Engineer: The target is a bacterial two-component system response regulatory protein, with this sequence: MKILFIEDHPLKQAQINKFVVENFSDCQIESKNSYISGLKELIKNHSNYDVLLLDISMPNYDISSEDSGGDWMPLAGKNILKEMYLRDIPTKAIVVTMHGSFDDGTKITELDSELKKEFSDNYIGYVFYSQLNEDWKDKICQLLKTFEK

The starting minibinder is: GFSEEERERLEEIGIALLKEFARRSPEEEIIRFFNGIAWVARELRRSGKVTEEEARFIVAYLMKRFDVSPEEQEKILSPSPEDEEYFRRMLR

Predicted complex (target, then binder):
Amino acid sequence: MKILFIEDHPLKQAQINKFVVENFSDCQIESKNSYISGLKELIKNHSNYDVLLLDISMPNYDISSEDSGGDWMPLAGKNILKEMYLRDIPTKAIVVTMHGSFDDGTKITELDSELKKEFSDNYIGYVFYSQLNEDWKDKICQLLKTFEK
Amino acid sequence: GFSEEERERLEEIGIALLKEFARRSPEEEIIRFFNGIAWVARELRRSGKVTEEEARFIVAYLMKRFDVSPEEQEKILSPSPEDEEYFRRMLR
């Protein structure tokens, strides 16, 4: 099983990487730390991956020379799903978030319902990550189990 | 207005054109939603396959569907000469 993990939070990324590699044999995780780097990898190499782990909140991009718009995207992970939809990228996606609500006032349960409706060909569900408990471990295993060979 | 069936047809036309823009875009360029929607607006006018009212509906639908900011909406509705030249060169 090969996973693409688009996440900018170093500790969250490291903890999830460690747990998944320890609990799924022959699992490989490629990590990208921004919207732009993650999206470029998907456009070029999506066929190399069985599943995408995707944060909603991340830096829009890190390259300034092509920043003609200058604007951050409201929900970077949602925008990745929009781009996948437009490009017919079939990769299955699991959202891994630390937040129950987002800057635009959207709650995670509302976002989950929207993503299931709008991106049903890609979006599987979400995992709420917290350092305060281990509930995310069972949930991420439950969602990843179908991709294990 | 448009009936529900007509709205669905117009929405499908908009999505299909936006996907065509994505397919035509250079692999190394990141597609911004407003760039694709601006191209769709231009293509609808060029093709003549829909009425002006239908074209306005399609563009408005796409701008709402993809959460286009008010600033970017203005650029879509009033493209600069540089924007027009970009689309002419990029999507031949």

Analyst: Every structure here, and every gain, loss or tie, is computed rather than measured.

Engineer: How does the binder fare with L18R, I31V, R65A and D67H together?

Analyst: This mutant comes out far behind in the prediction, with no reliable placement on the target. In the starting design, L18 in helix 1 rests against the target's L86, and the loop residue I31 against the target's R87. R65 in helix 3 forms a salt bridge with the target's E118, while D67, in the following loop, pairs with the target's K78 and K82. Putting a charge into a hydrophobic contact, shortening another side chain and removing salt-bridging groups could all hurt, but their effects cannot be separated. The starting design remains our reference, the best so far.

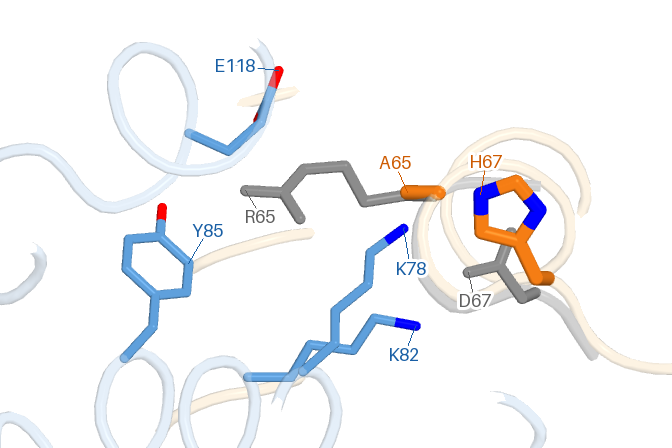
D67H and R65A, with the mutant overlaid on the reference pose near target K78, K82, Y85 and E118; old side chains are gray, new ones orange and target residues blue. Here and below, any dashes link polar atoms that lie close in one sampled model; the text follows the consensus of the predictions, so the two can differ.

Engineer: What about K19W?

Analyst: It is predicted to diminish binding sharply, so the lysine stays. From helix 1, K19 lies against the target's Y85 and L86 and makes a salt bridge to the target's D88. Lysine suits such a spot, with a greasy stem for packing and a charged tip for the acid. Tryptophan is bulkier and uncharged, which may explain the loss, though the mutant has no dependable pose to inspect.

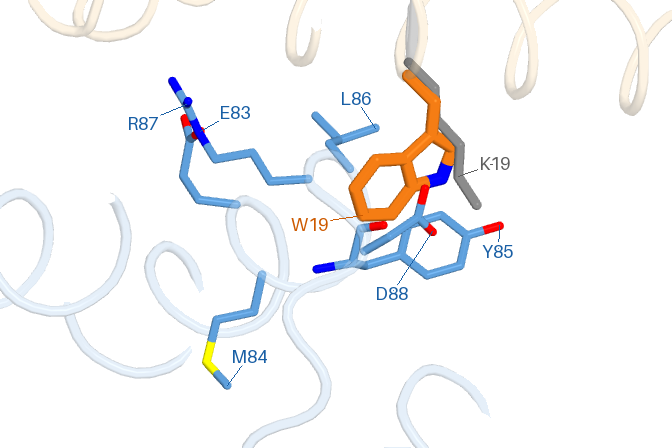
K19W overlaid on the reference pose, beside target residues E83 through D88.

Engineer: Suppose we combine R23I, E28D, F33L and D67S.

Analyst: That mutant falls behind in the prediction and is set aside. Binder residues R23 and E28 only graze the target's D88 and K40, respectively. F33 in helix 2 is much more involved, contacting the target's N79, K82, E83 and L86. Leucine offers less surface there, and serine lacks the charge that D67 presents to the target's lysines. Those two are plausible causes, but neither is isolated, and the mutant's position on the target is uncertain.

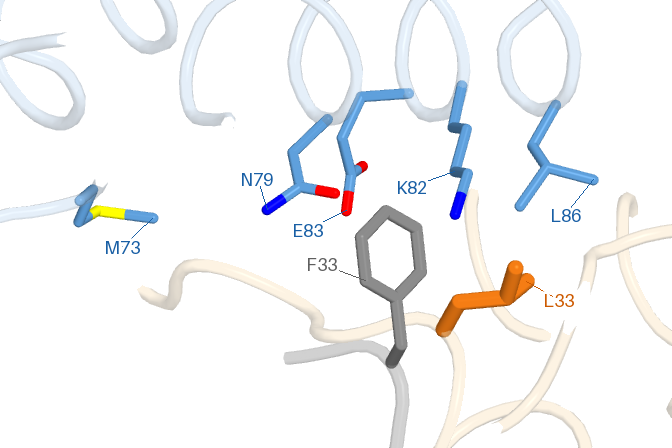
F33L with target M73, N79, K82, E83 and L86.

Engineer: And E72Q by itself?

Analyst: The prediction puts it far behind, without a trustworthy pose, and we keep the glutamate. E72 sits in the binder's helix 4 and has no persistent contact with the target. Glutamine removes its charge while keeping much the same shape. The contacts don't explain so large a drop.

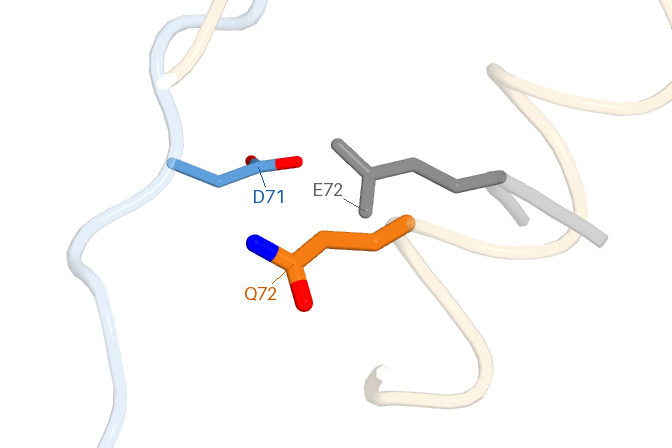
E72Q overlaid on the reference pose, with target D71.

Engineer: What does I15F do?

Analyst: A steep loss of binding is predicted, so the reference is unchanged. I15 in helix 1 packs against the target's Y85. Phenylalanine is also hydrophobic, but its ring is longer and flatter, and may not fit the space isoleucine fills. That is an inference, since the mutant settles into no convincing pose.

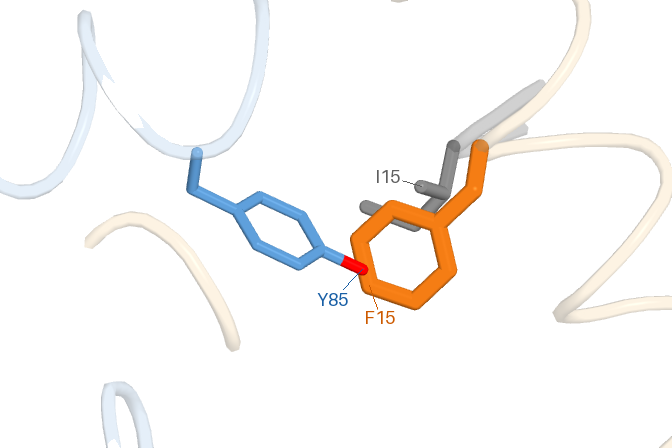
I15F beside target Y85.

Engineer: How about F66W?

Analyst: It comes out about level in the prediction. F66 in helix 3 lies on the target's K82 and L86, and tryptophan keeps those contacts while also reaching the target's Y85. The site seems to have room for a larger ring, but the added contact brings no clear benefit, so F66 stays.

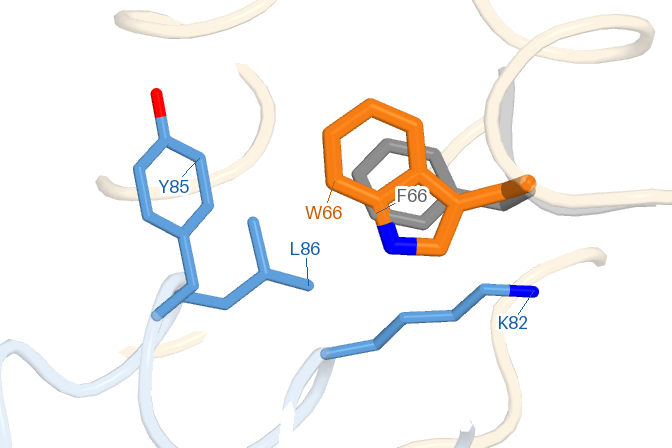
F66W with target K82, Y85 and L86.

Engineer: What happens with A22Y?

Analyst: It is predicted to boost binding greatly. A22 in helix 1 touches the target's L86, and tyrosine extends that packing to the target's R87. An aromatic ring can cover a leucine and lie along an arginine side chain, which probably helps here. The gain comes even though the binder's R65 loses its salt bridge to the target's E118. This mutant becomes the reference.

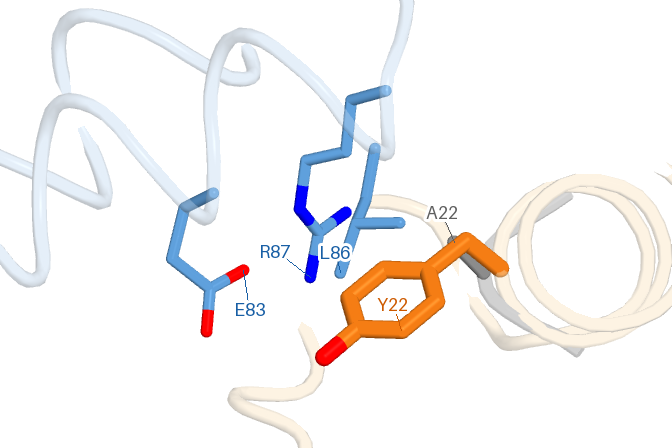
A22Y with target E83, L86 and R87.

Engineer: With Y22 in place, what does E28A do?

Analyst: Predicted binding is essentially unchanged. The binder's loop residue E28 only brushes the target's K40, and alanine does the same. The glutamate's charge apparently contributes little at this edge of the interface. The substitution is not carried forward.

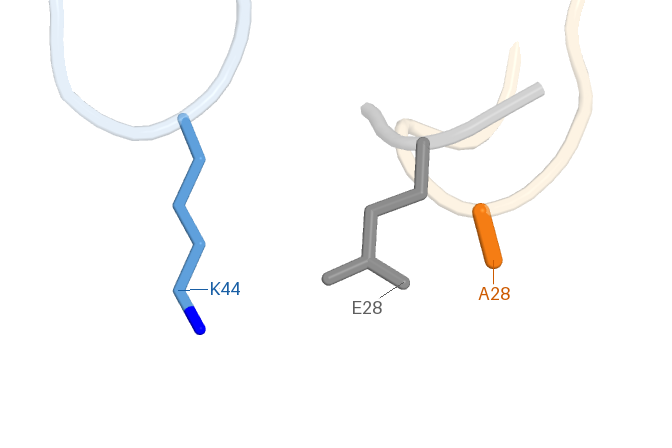
E28A with target K44.

Engineer: Take Y22V, R23L, E27Y and E29Y as a set.

Analyst: Together they come out far behind in the prediction, and none is kept. V22 still contacts the target's L86 and R87, but the other replacements make no lasting contact. Gone are R23's light touch on the target's D88, E27's on the target's I43, K44 and R87, and the hydrogen bond from E29's backbone to that same R87.

Elsewhere, the binder's K19 stops packing on the target's Y85 and D88, and its I30 leaves the target's K40, although F33 picks up the target's N79. Exchanging loop glutamates for bulky rings may unsettle the fit beside a positively charged patch, but no single substitution can be blamed.

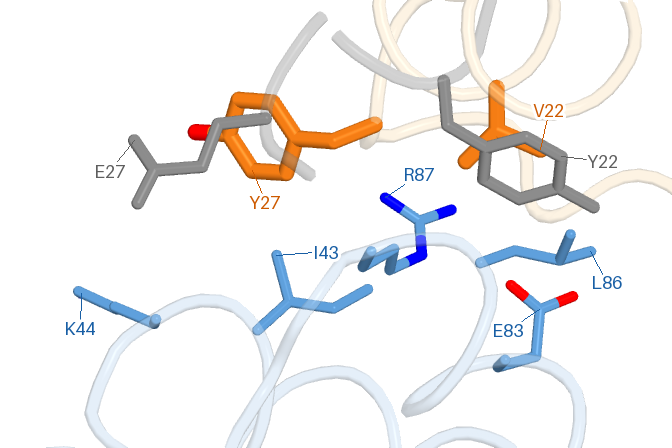
Y22V and E27Y with target I43, K44, E83, L86 and R87.

Engineer: And Y22A paired with M90Y?

Analyst: The pair is predicted to diminish binding, so the reference holds. Alanine at binder position 22 keeps the contact with the target's L86 but gives up R87. Position 90, in the binder's helix 5, makes no stable contact as either methionine or tyrosine. Losing the ring at 22 is the likelier cause, given the earlier result for A22Y alone.

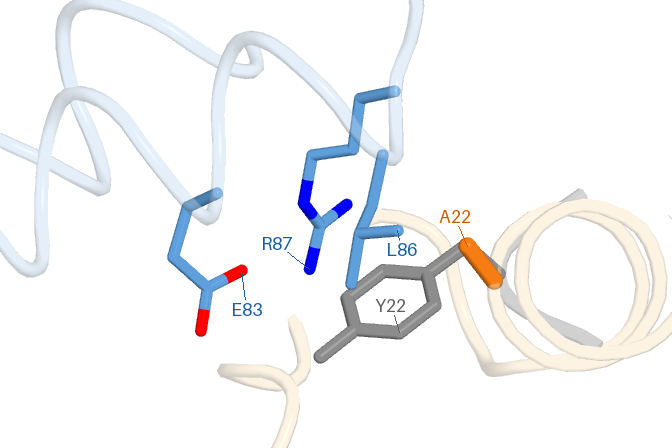
Y22A with target E83, L86 and R87.

Engineer: What comes of E28D with I30P?

Analyst: This mutant comes out ahead in the prediction and becomes the reference. D28 still skims the target's K40 and now also its I43. P30 packs against the target's I36, L39 and K40, just as isoleucine does, while the binder's F33 gains contact with the target's N79. Proline restricts the backbone, so it may steady the loop while still offering a nonpolar surface to that target helix. Neither substitution appears alone, so the credit belongs to the pair.

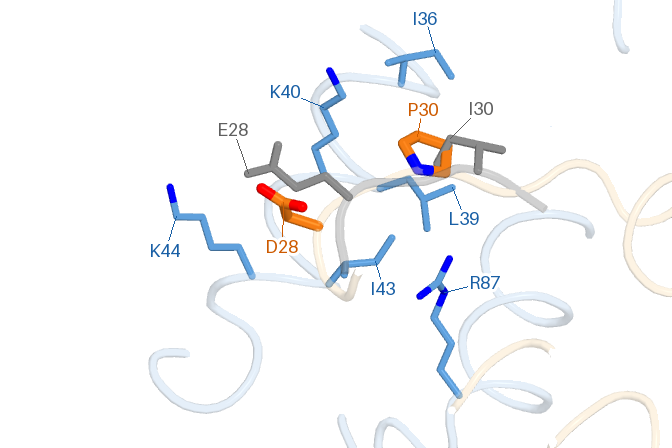
I30P and E28D with target I36, L39, K40, I43, K44 and R87.

Engineer: How do E29D, R32V, E72D and Y86L do on that background?

Analyst: They leave the mutant behind in the prediction and are dropped. E29's backbone hydrogen bond to the target's R87 gives way to a faint contact from D29. Binder positions 32, 72 and 86 have no sustained contact before or after. The binder's Y22 gains packing on the target's E83 as F33 loses it, and R65 gains packing on the target's E118. A shifted loop with a lost hydrogen bond could account for the decline, though the other substitutions may contribute.

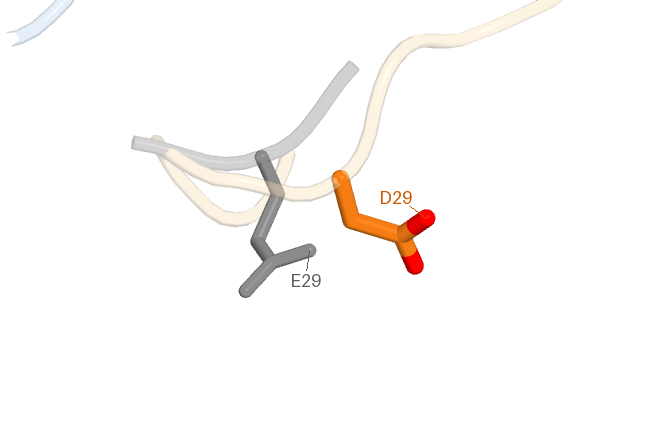
E29D, with no target residue near enough to be drawn.

Engineer: What about L18I?

Analyst: Binding is predicted to diminish, so we keep leucine. Both side chains pack against the target's L86, and the contacts alone don't explain the difference. Isoleucine branches closer to the backbone, which may alter the fit or suit helix 1 less well.

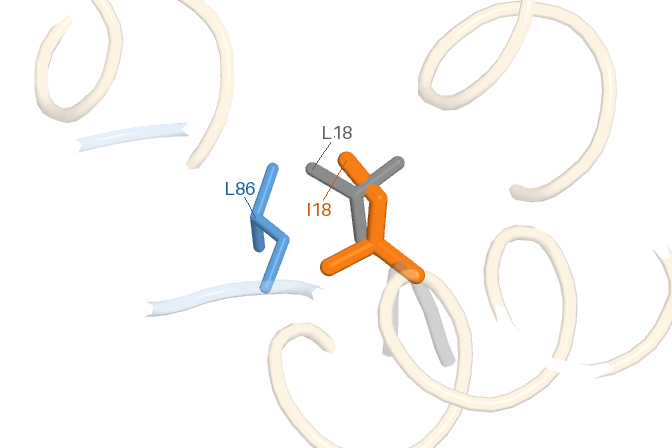
L18I beside target L86.

Engineer: And R65Y together with Y86F?

Analyst: The prediction places this mutant far behind, and the reference stands. The binder's R65 packs on the target's Y85, whereas Y65 loses that contact and only grazes the target's K82 and E118. The binder's position 86 stays clear of the target with either ring. Arginine's flexible, positively charged side chain probably suits a site with a tyrosine and a glutamate better, but an indirect effect of Y86F cannot be excluded.

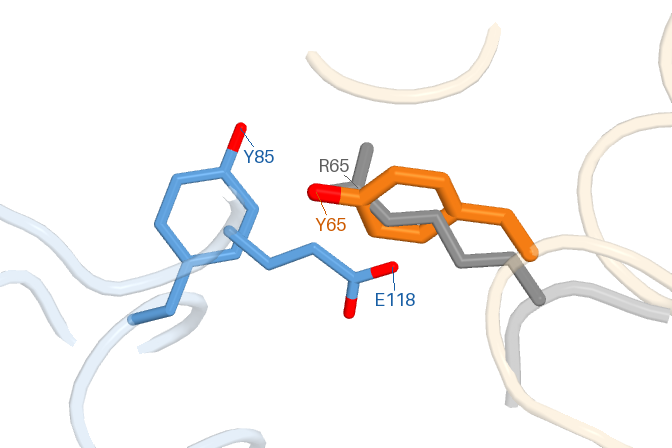
R65Y with target Y85 and E118.

Engineer: What do Y22A, P26E, F34A and S78N do together?

Analyst: They are predicted to boost binding, and all are carried forward. A22 retains just a light contact with the target's L86, giving up the tyrosine's packing on L86 and R87. Binder position 26 brushes the target's R87 as either proline or glutamate, and positions 34 and 78 have no regular contact in either form.

The notable gain is at the binder's I31, which now packs on the target's E83, L86 and R87, while F33 loses the target's N79. The loop may settle differently, letting I31 cover the area the tyrosine vacates. That could explain why Y22A is tolerated here but comes out behind alongside M90Y, although no individual substitution can take the credit.

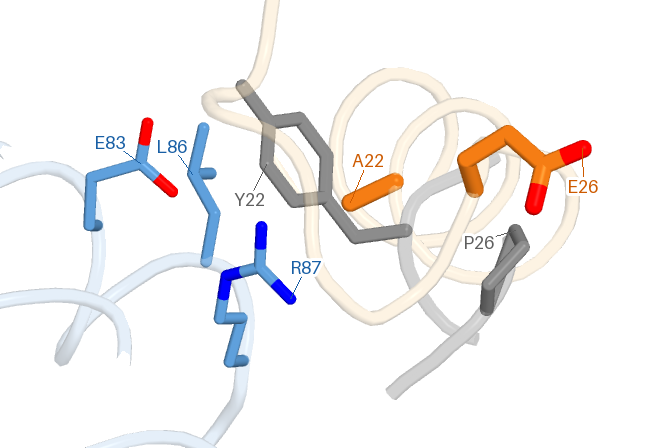
Y22A and P26E with target E83, L86 and R87.

Engineer: Which design is best overall?

Analyst: That last mutant, which comes out far ahead of the start in the prediction and has a confidently modelled interface. It carries P26E, E28D, I30P, F34A and S78N, with position 22 back to alanine. Its sequence is: GFSEEERERLEEIGIALLKEFARRSEEDEPIRFANGIAWVARELRRSGKVTEEEARFIVAYLMKRFDVSPEEQEKILNPSPEDEEYFRRMLR

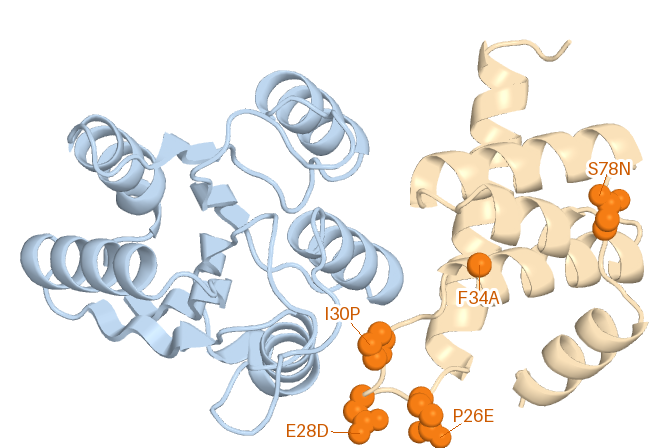
The whole final complex, with the target pale blue, the binder pale orange and side chains that differ from the start shown as orange spheres.

Engineer: So what does this target want from a binder?

Analyst: The predictions favor close hydrophobic packing around the target's K82, Y85 and L86, supplied by the binder's I15, L18, I31, F33 and an aromatic residue at 66. Tyrosine at 22 helps greatly in the starting context, but alanine serves in the design where I31 covers that area. The preferred loop places P30 against the target's I36 and L39, with backbone hydrogen bonds from E27 and E29 to the target's R87 and from I31 to the target's E83.

Around this core, they favor complementary charges: binder K19 for the target's D88, R65 for the target's E118 and neighboring Y85, and D67 for the target's K78 and K82. They disfavor phenylalanine at binder position 15, isoleucine at 18, tryptophan at 19 and, for reasons the contacts leave open, glutamine at 72. Replacing R65, D67, F33 or the glutamates at 27 and 29 also looks risky, though that evidence comes only from combined substitutions.